The target is an Rv3235 family protein from Rhodococcus.

Target sequence: MLRRPRKTPHNGTSPSTGFTHAPEPRLVGADIFWNRSLRLVLETVDRRRNPRQLKGVLTPSALEVVARLYTSDFSARKLGGAAVHRTHLQAVSESTAEVCATYTRGTQTFAVAGRIDHTDETGWTVTALHVV

Starting binder: MEPLNDEDLALFFRALLELRFKKGQKITEEQKRRIRERAKEFVKYGDGKNTEEKEKLLDEVIESFAKSQ

Computed backbone of the complex, before any changes:
């Protein structure tokens, strides 16, 4: 089930739950969403996925960035397929996070930066994207 | 989240700058000052070693980015 119980943060704390420090439950989902979205983006840039499949995951403006790379003779593609190296998410608010990642092609390292936003209607979406 | 090595730190910081500033946008001295303050906070995503060297690394990224605009 679980690896090991790890209880002992510093002593003197309340027994079960902190009322004033509840984590943002939405942010747990944000990290999962970014990791999934990043994989979809890189697969699309590598022409292993059609940009149409990213509708609803990316906003139209973010999708346009990926679609432009999909259609171009993108020279880095010759270095090999993109492999995610590290991902990072920094919450800006309850409903917005700045996101980034590094990925490799062969021996070279590249970066992706972006922004994700949450609404009740759409859930998380990628609203800005820059593939370096 | 895992700490960023120096190369990734610089790549991520540059990518965030490129996201926030349009191509060709001039970077004012006030904006540079704010970016340098933000860079100091960004160093915390590194491995916690050689903080002064990491700050210098990111300052070089800021100057290179500003020139490329």
């Amino acid at each position: 089930m679980l690896r090991r119980p790890r209880k002992t943060p510093h002593n003197g704390t309340s027994p079960s739950t902190g009322f004033t420090h509840a984590p943002e439950p939405r942010l747990v989902g944000a990290d999962i969403f970014w990791n999934r979205s990043l994989r979809l983006v890189l697969e699309t840039v590598d022409r292993r996925r059609n940009p149409r499949q990213l509708k609803g995951v990316l906003t139209p403006s973010a999708l346009e960035v990926v679609a432009r790379l999909y259609t171009s003779d993108f020279s880095a593609r010759k270095l090999g397929g993109a492999a995610v190296h590290r991902t990072h998410l920094q919450a800006v608010s309850e409903s917005t996070a700045e996101v980034c990642a590094t990925y490799t092609r062969g021996t070279q390292t590249f970066a992706v930066a972006g922004r994700i936003d949450h609404t009740d209607e759409t859930g998380w979406t990628v609203t800005a994207l820059h593939v370096v | 989240m895992e700490p960023l090595n120096d190369e990734d730190l610089a790549l991520f910081f540059r990518a965030l700058l490129e996201l926030r500033f349009k191509k060709g946008q001039k970077i004012t001295e006030e904006q540079k000052r704010r970016i340098r303050e933000r860079a100091k906070e960004f160093v915390k995503y590194g491995d916690g070693k050689n903080t002064e060297e990491k700050e210098k690394l990111l300052d070089e990224v800021i100057e290179s980015f500003a020139k490329s605009q």

Nothing here is measured in a lab: every structure and every outcome is a computed prediction.

Round 1 changes the binder's Pro3 to Tyr and Tyr45 to Gln. The substitutions are predicted to reduce affinity. In the starting design, Pro3 makes a backbone hydrogen bond to target Arg86, while Tyr45, on helix 2, rests against target His88 and hydrogen bonds to Gln90. The variant cannot be placed reliably, so its contacts are unknown.

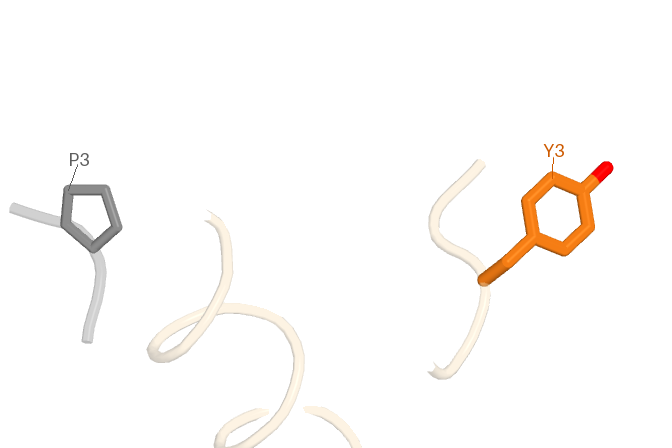
Pro3 to Tyr on the earlier pose, with the old side chain gray, the new one orange and no target residue (blue elsewhere) near enough to draw. In every panel, a dashed line is a polar contact in that particular model; only those that persist from model to model count as bonds in the text.

Round 2 tries Leu16 to Arg, Glu63 to Asn and Ala66 to Val. This variant is predicted to associate far more readily than the starting design. Leu16, on helix 1, touches target Ala113; Arg instead forms a salt bridge with target Glu98, hydrogen bonds to Gln90 and lies against Cys100. Its reach and positive charge probably explain the gain, since the other two positions, on helix 3, make no lasting contact. All three edits carry forward.

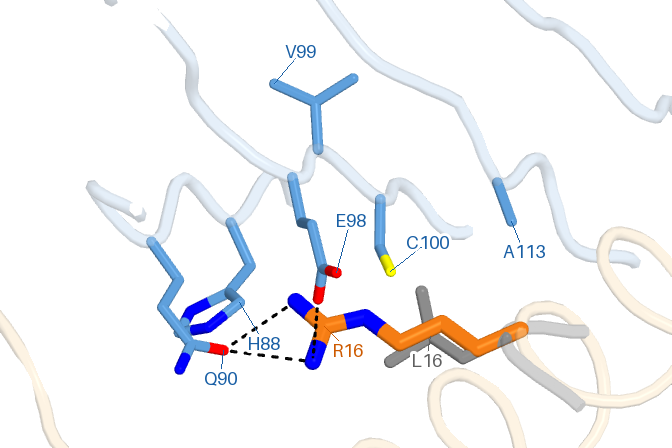
Leu16 to Arg, with target Gln90, Glu98, Cys100 and Ala113.

If you change Ala39 to Asn and Tyr45 to Glu, as in round 3, predicted binding falls sharply. Position 45 trades its contacts with target His88 and Gln90 for a salt bridge to Arg86, and the binder shifts. Position 39 stays off the target. A new charge pair seems a poor replacement for the aromatic ring.

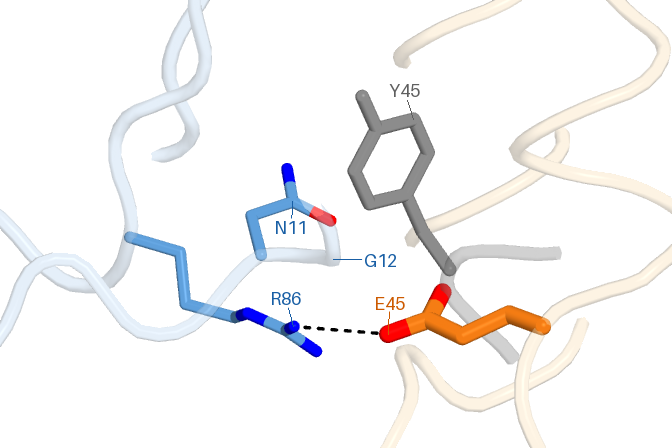
Tyr45 to Glu on the new pose, with target Asn11, Gly12 and Arg86.

Round 4 combines Met1 to Gln, Leu11 to Lys and Ser64 to Asp. Together they greatly reduce predicted affinity. Of the original residues, only Leu11 on helix 1 is well seated, against target Thr102 and Thr109. A charge may be unwelcome there, but there is no trustworthy pose to check.

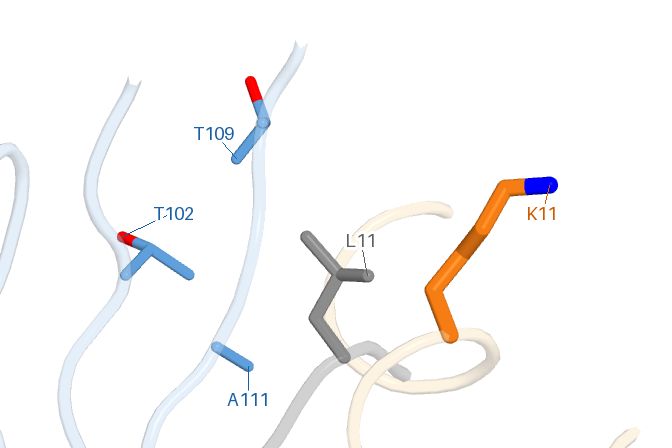
Leu11 to Lys on the earlier pose, with target Thr102, Thr109 and Ala111.

Round 5 brings Ala15 to Leu and Glu18 to Thr. The variant is expected to associate far less readily than the best design so far. Ala15 only grazes the target, whereas Leu presses on target Ala113. Thr18 loses glutamate's hydrogen bond and packing with target His130. Either added bulk or lost reach could be responsible.

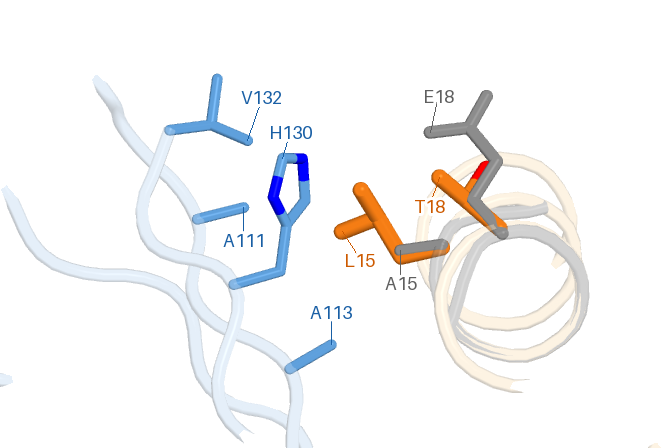
Ala15 to Leu and Glu18 to Thr on the new pose, with target Ala113 and His130.

Change Leu11 to Lys, Thr51 to Glu and Asp59 to Glu in round 6, and modelled binding goes down. Lys keeps leucine's contacts with target Thr102 and Thr109, and neither helix 3 position engages the target. The contacts leave this loss unexplained.

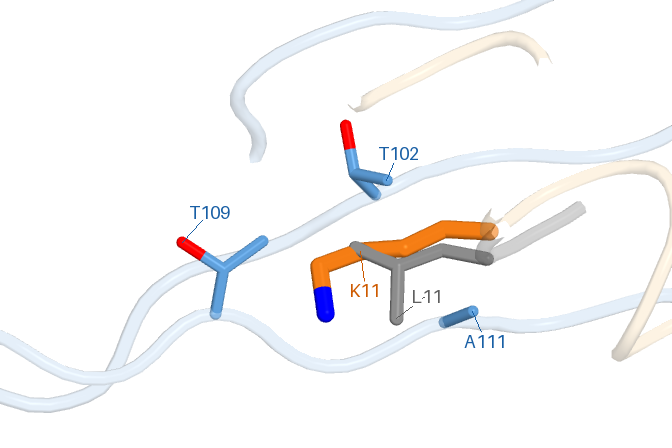
Leu11 to Lys, with target Thr102, Thr109 and Ala111.

Round 7 edits Met1 to Gln and Glu2 to Gly. The pair enhances predicted affinity. At the tip of the binder's opening loop, Met only brushes target Arg86, while Gln lies against it and hydrogen bonds to both Arg86 and Thr87. Position 2 keeps its backbone hydrogen bond to target Arg86. An amide plausibly suits this polar patch, and flexible glycine may help it settle. Both edits carry forward.

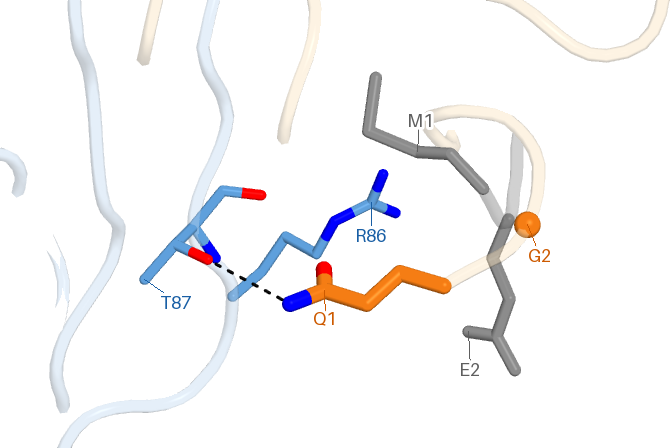
Met1 to Gln and Glu2 to Gly on the new pose, with target Arg86 and Thr87.

Round 8 tests Leu4 to Gln and Arg38 to Lys. This variant is predicted to associate much less readily. Beforehand, Leu4 nestles against target Arg86 and His88, and Arg38 on helix 2 forms a salt bridge with target Glu98. No dependable pose emerges, so lost hydrophobic packing and lysine's shorter reach are only possible causes.

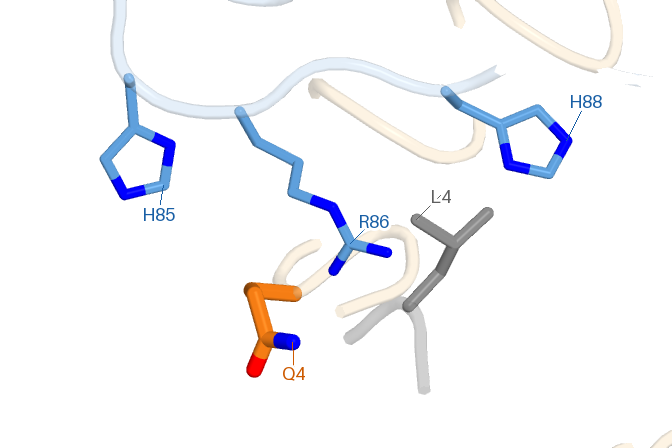
Leu4 to Gln on the earlier pose, with target His85, Arg86 and His88.

If you change Lys44 to Met and Asn50 to His, as round 9 does, computed binding drops steeply. Neither position, one on helix 2 and one in the following loop, holds a contact with the target before or after. The interface offers no explanation.

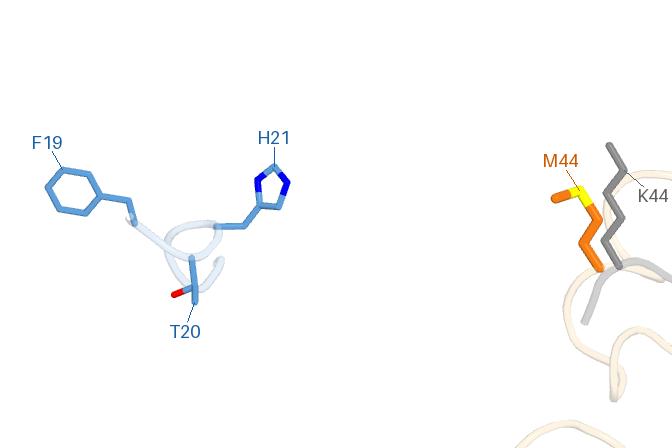
Lys44 to Met, with target Phe19, Thr20 and His21.

Round 10 makes three edits: Gln1 to Met, Phe12 to Ala and Glu18 to Lys. They strongly reduce predicted affinity. Phe12, on helix 1, spreads across target Arg86, His88, Cys100, Ala101 and Thr102; Ala hardly reaches the surface, and the binder moves. Met1 and Lys18 touch target His85 and His130 respectively, but lack their predecessors' hydrogen bonds. Losing the ring probably matters, though all three edits remove something.

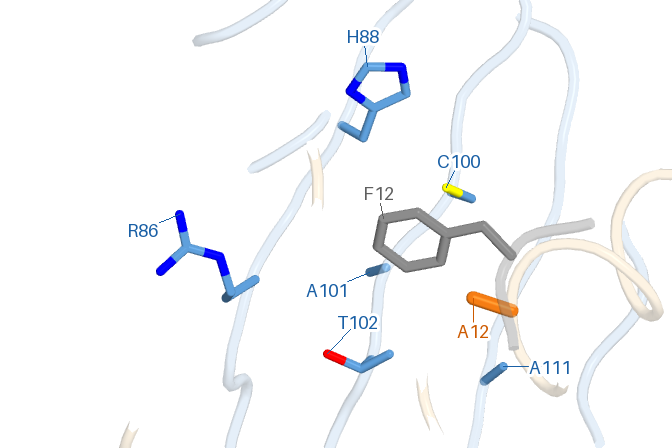
Phe12 to Ala, with target Arg86, His88, Cys100 and Thr102.

Round 11 pairs Gln1 to Met with Arg16 to Leu. The variant is modelled as associating far less readily. Met still touches target Arg86, and Leu sits against target Glu98, Cys100 and Ala113, but the hydrogen bonds and salt bridge from these positions are gone. Packing alone appears insufficient here.

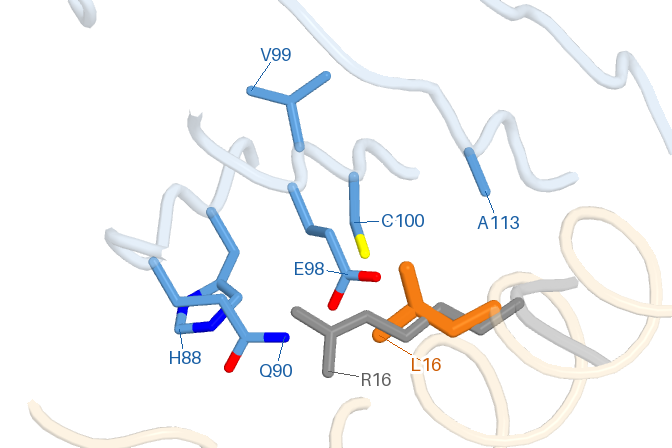
Arg16 to Leu, with target Gln90, Glu98, Cys100 and Ala113.

Change Leu11 to Asn and Phe42 to Thr in round 12, and predicted binding falls a long way. Leu11 normally covers target Thr102 and Thr109, and Phe42 on helix 2 leans on target His88. Smaller polar side chains may fill these spaces poorly, although the variant's placement is too uncertain to tell.

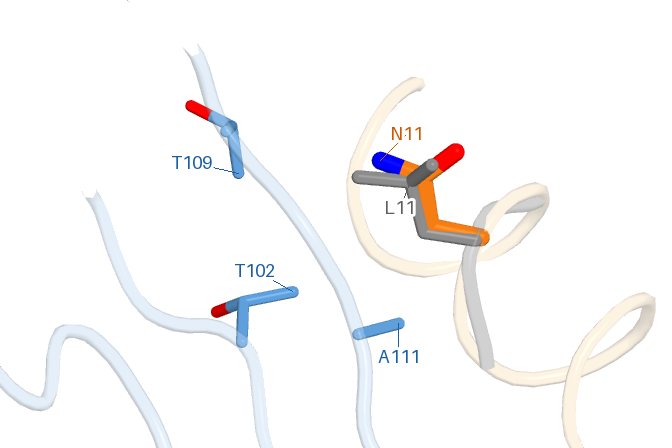
Leu11 to Asn on the earlier pose, with target Thr102, Thr109 and Ala111.

Round 13 tries Leu4 to Val, Glu18 to Asp and Arg38 to Lys. These substitutions greatly reduce computed affinity. Each keeps its chemical class but shortens a side chain that reaches the target: position 4 to Arg86 and His88, position 18 to His130, and position 38 to Glu98. Length may therefore matter, though no credible pose is available to confirm it.

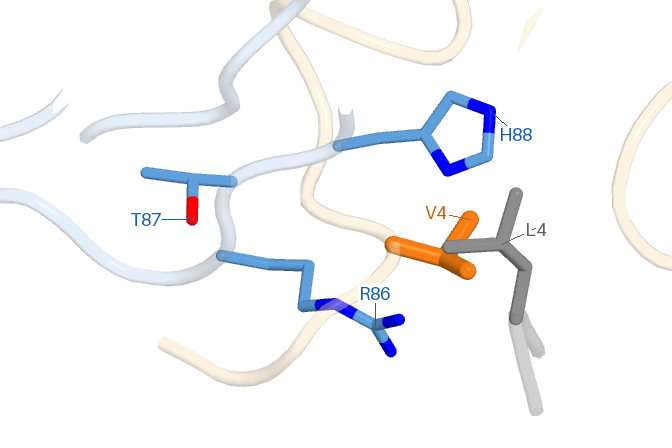
Leu4 to Val on the earlier pose, with target Arg86, Thr87 and His88.

Round 14 combines Leu11 to Val, Phe42 to Val and Tyr45 to Gln. The variant is expected to associate much less readily. Position 11 moves from target Thr102 and Thr109 to Ala111, while positions 42 and 45 let go of the target altogether. New contacts elsewhere apparently cannot make up for these losses, which include both helix 2 rings beside target His88.

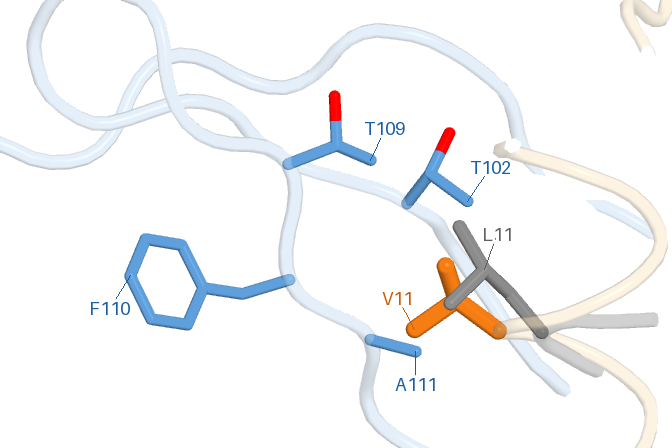
Leu11 to Val, with target Thr102, Thr109 and Ala111.

If you change Arg16 to Leu and Glu18 to Lys, as in round 15, modelled binding goes down sharply. Leu touches target Glu98 without a salt bridge, and the hydrogen bond to target Gln90 disappears. Lys stays against target His130 but no longer hydrogen bonds to it. Both positions seem to depend on matched polar partners.

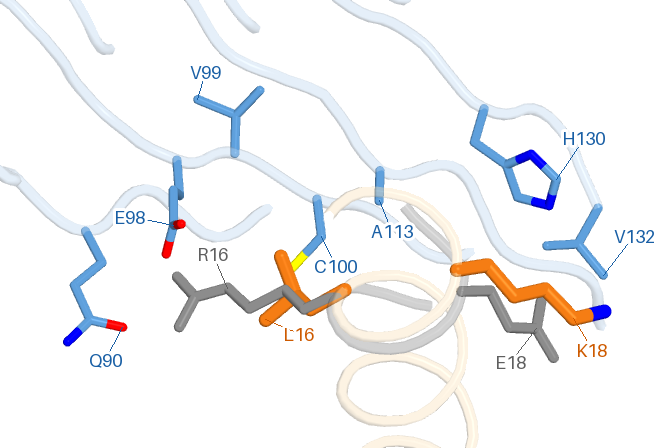
Arg16 to Leu and Glu18 to Lys, with target Gln90, Glu98 and His130.

Round 16 edits Pro3 to Asp and Phe42 to Gln. The pair is predicted to reduce affinity greatly. Asp replaces a backbone hydrogen bond to target Arg86 with a salt bridge, and Gln exchanges packing against target His88 for a hydrogen bond to Gln90. Meanwhile, binder Gln1 and Gly2 lose contacts. The new polar links may cost more than they supply.

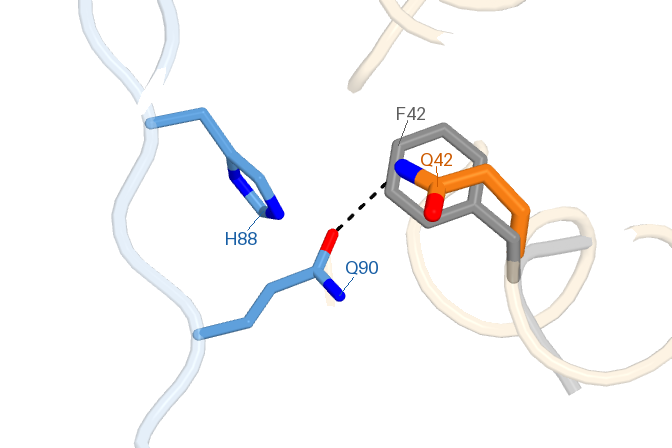
Phe42 to Gln, with target His88 and Gln90.

Round 17 joins Phe12 to Ala with Arg16 to Leu. This variant is predicted to associate far less readily. The ring's broad footprint shrinks to glancing contact with target Cys100 and Ala111, while Leu meets target Cys100 and Ala113 without arginine's polar bonds. The binder shifts, as might follow from losing two anchors on one helix.

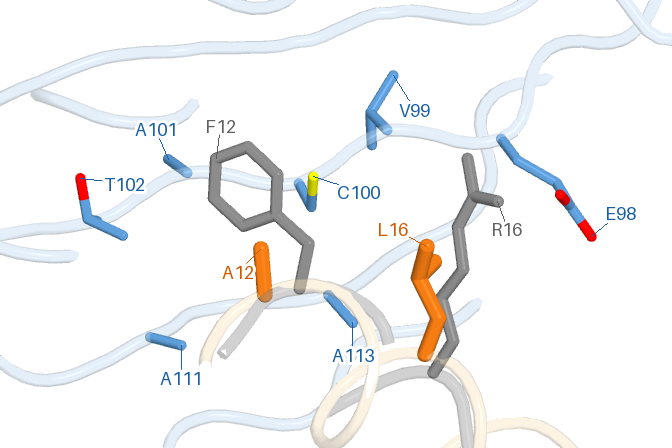
Arg16 to Leu and Phe12 to Ala, with target Glu98, Cys100, Thr102 and Ala113.

Change Leu19 to Phe and Lys44 to Asp in round 18, and predicted binding drops heavily. Leu19, on helix 1, fits against target Ala113, Gly114, Ala128, Leu129 and His130. Phe gains target Arg115 but leaves Leu129 and His130, and binder Glu18 also loses its packing against that histidine. The ring may be too bulky, although position 44 could contribute despite staying off the target.

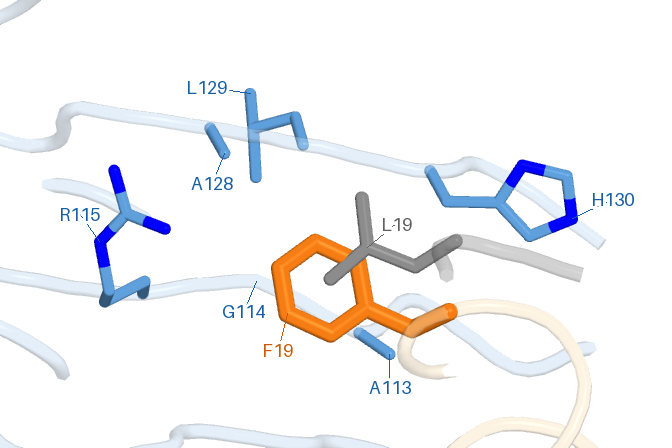
Leu19 to Phe, with target Ala113, Arg115, Leu129 and His130.

The best design overall comes from round 7 and carries Met1 to Gln, Glu2 to Gly, Leu16 to Arg, Glu63 to Asn and Ala66 to Val. It is predicted to bind far better than the start, with a confidently modelled interface.

Final binder: QGPLNDEDLALFFRARLELRFKKGQKITEEQKRRIRERAKEFVKYGDGKNTEEKEKLLDEVINSFVKSQ

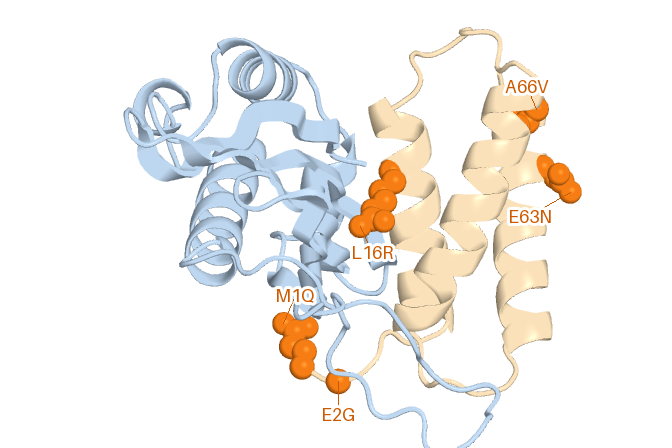
The final complex, with the target pale blue, the binder pale orange and side chains that differ from the start as orange spheres.

Against this target, the predictions favor hydrophobic packing across its strands together with well-matched polar contacts. Because the edits come in groups, each position's preference is an inference. On helix 1, the favored pattern is Phe12 over the strands bearing target His88 and Cys100, leucines at 11 and 19, and a small residue at 15. Long charged side chains complete it: Arg16 for target Glu98 and Gln90, and Glu18 for target His130.

On helix 2, the predictions favor Arg38 facing target Glu98 and aromatic rings at 42 and 45 beside target His88. In the opening loop, they favor Gln1, Gly2, Pro3 and Leu4 along target Arg86. They argue against shrinking the rings, shortening side chains that reach the target, or swapping hydrophobic packing for polar groups at 4, 11, 42 and 45, even where a new hydrogen bond or salt bridge appears.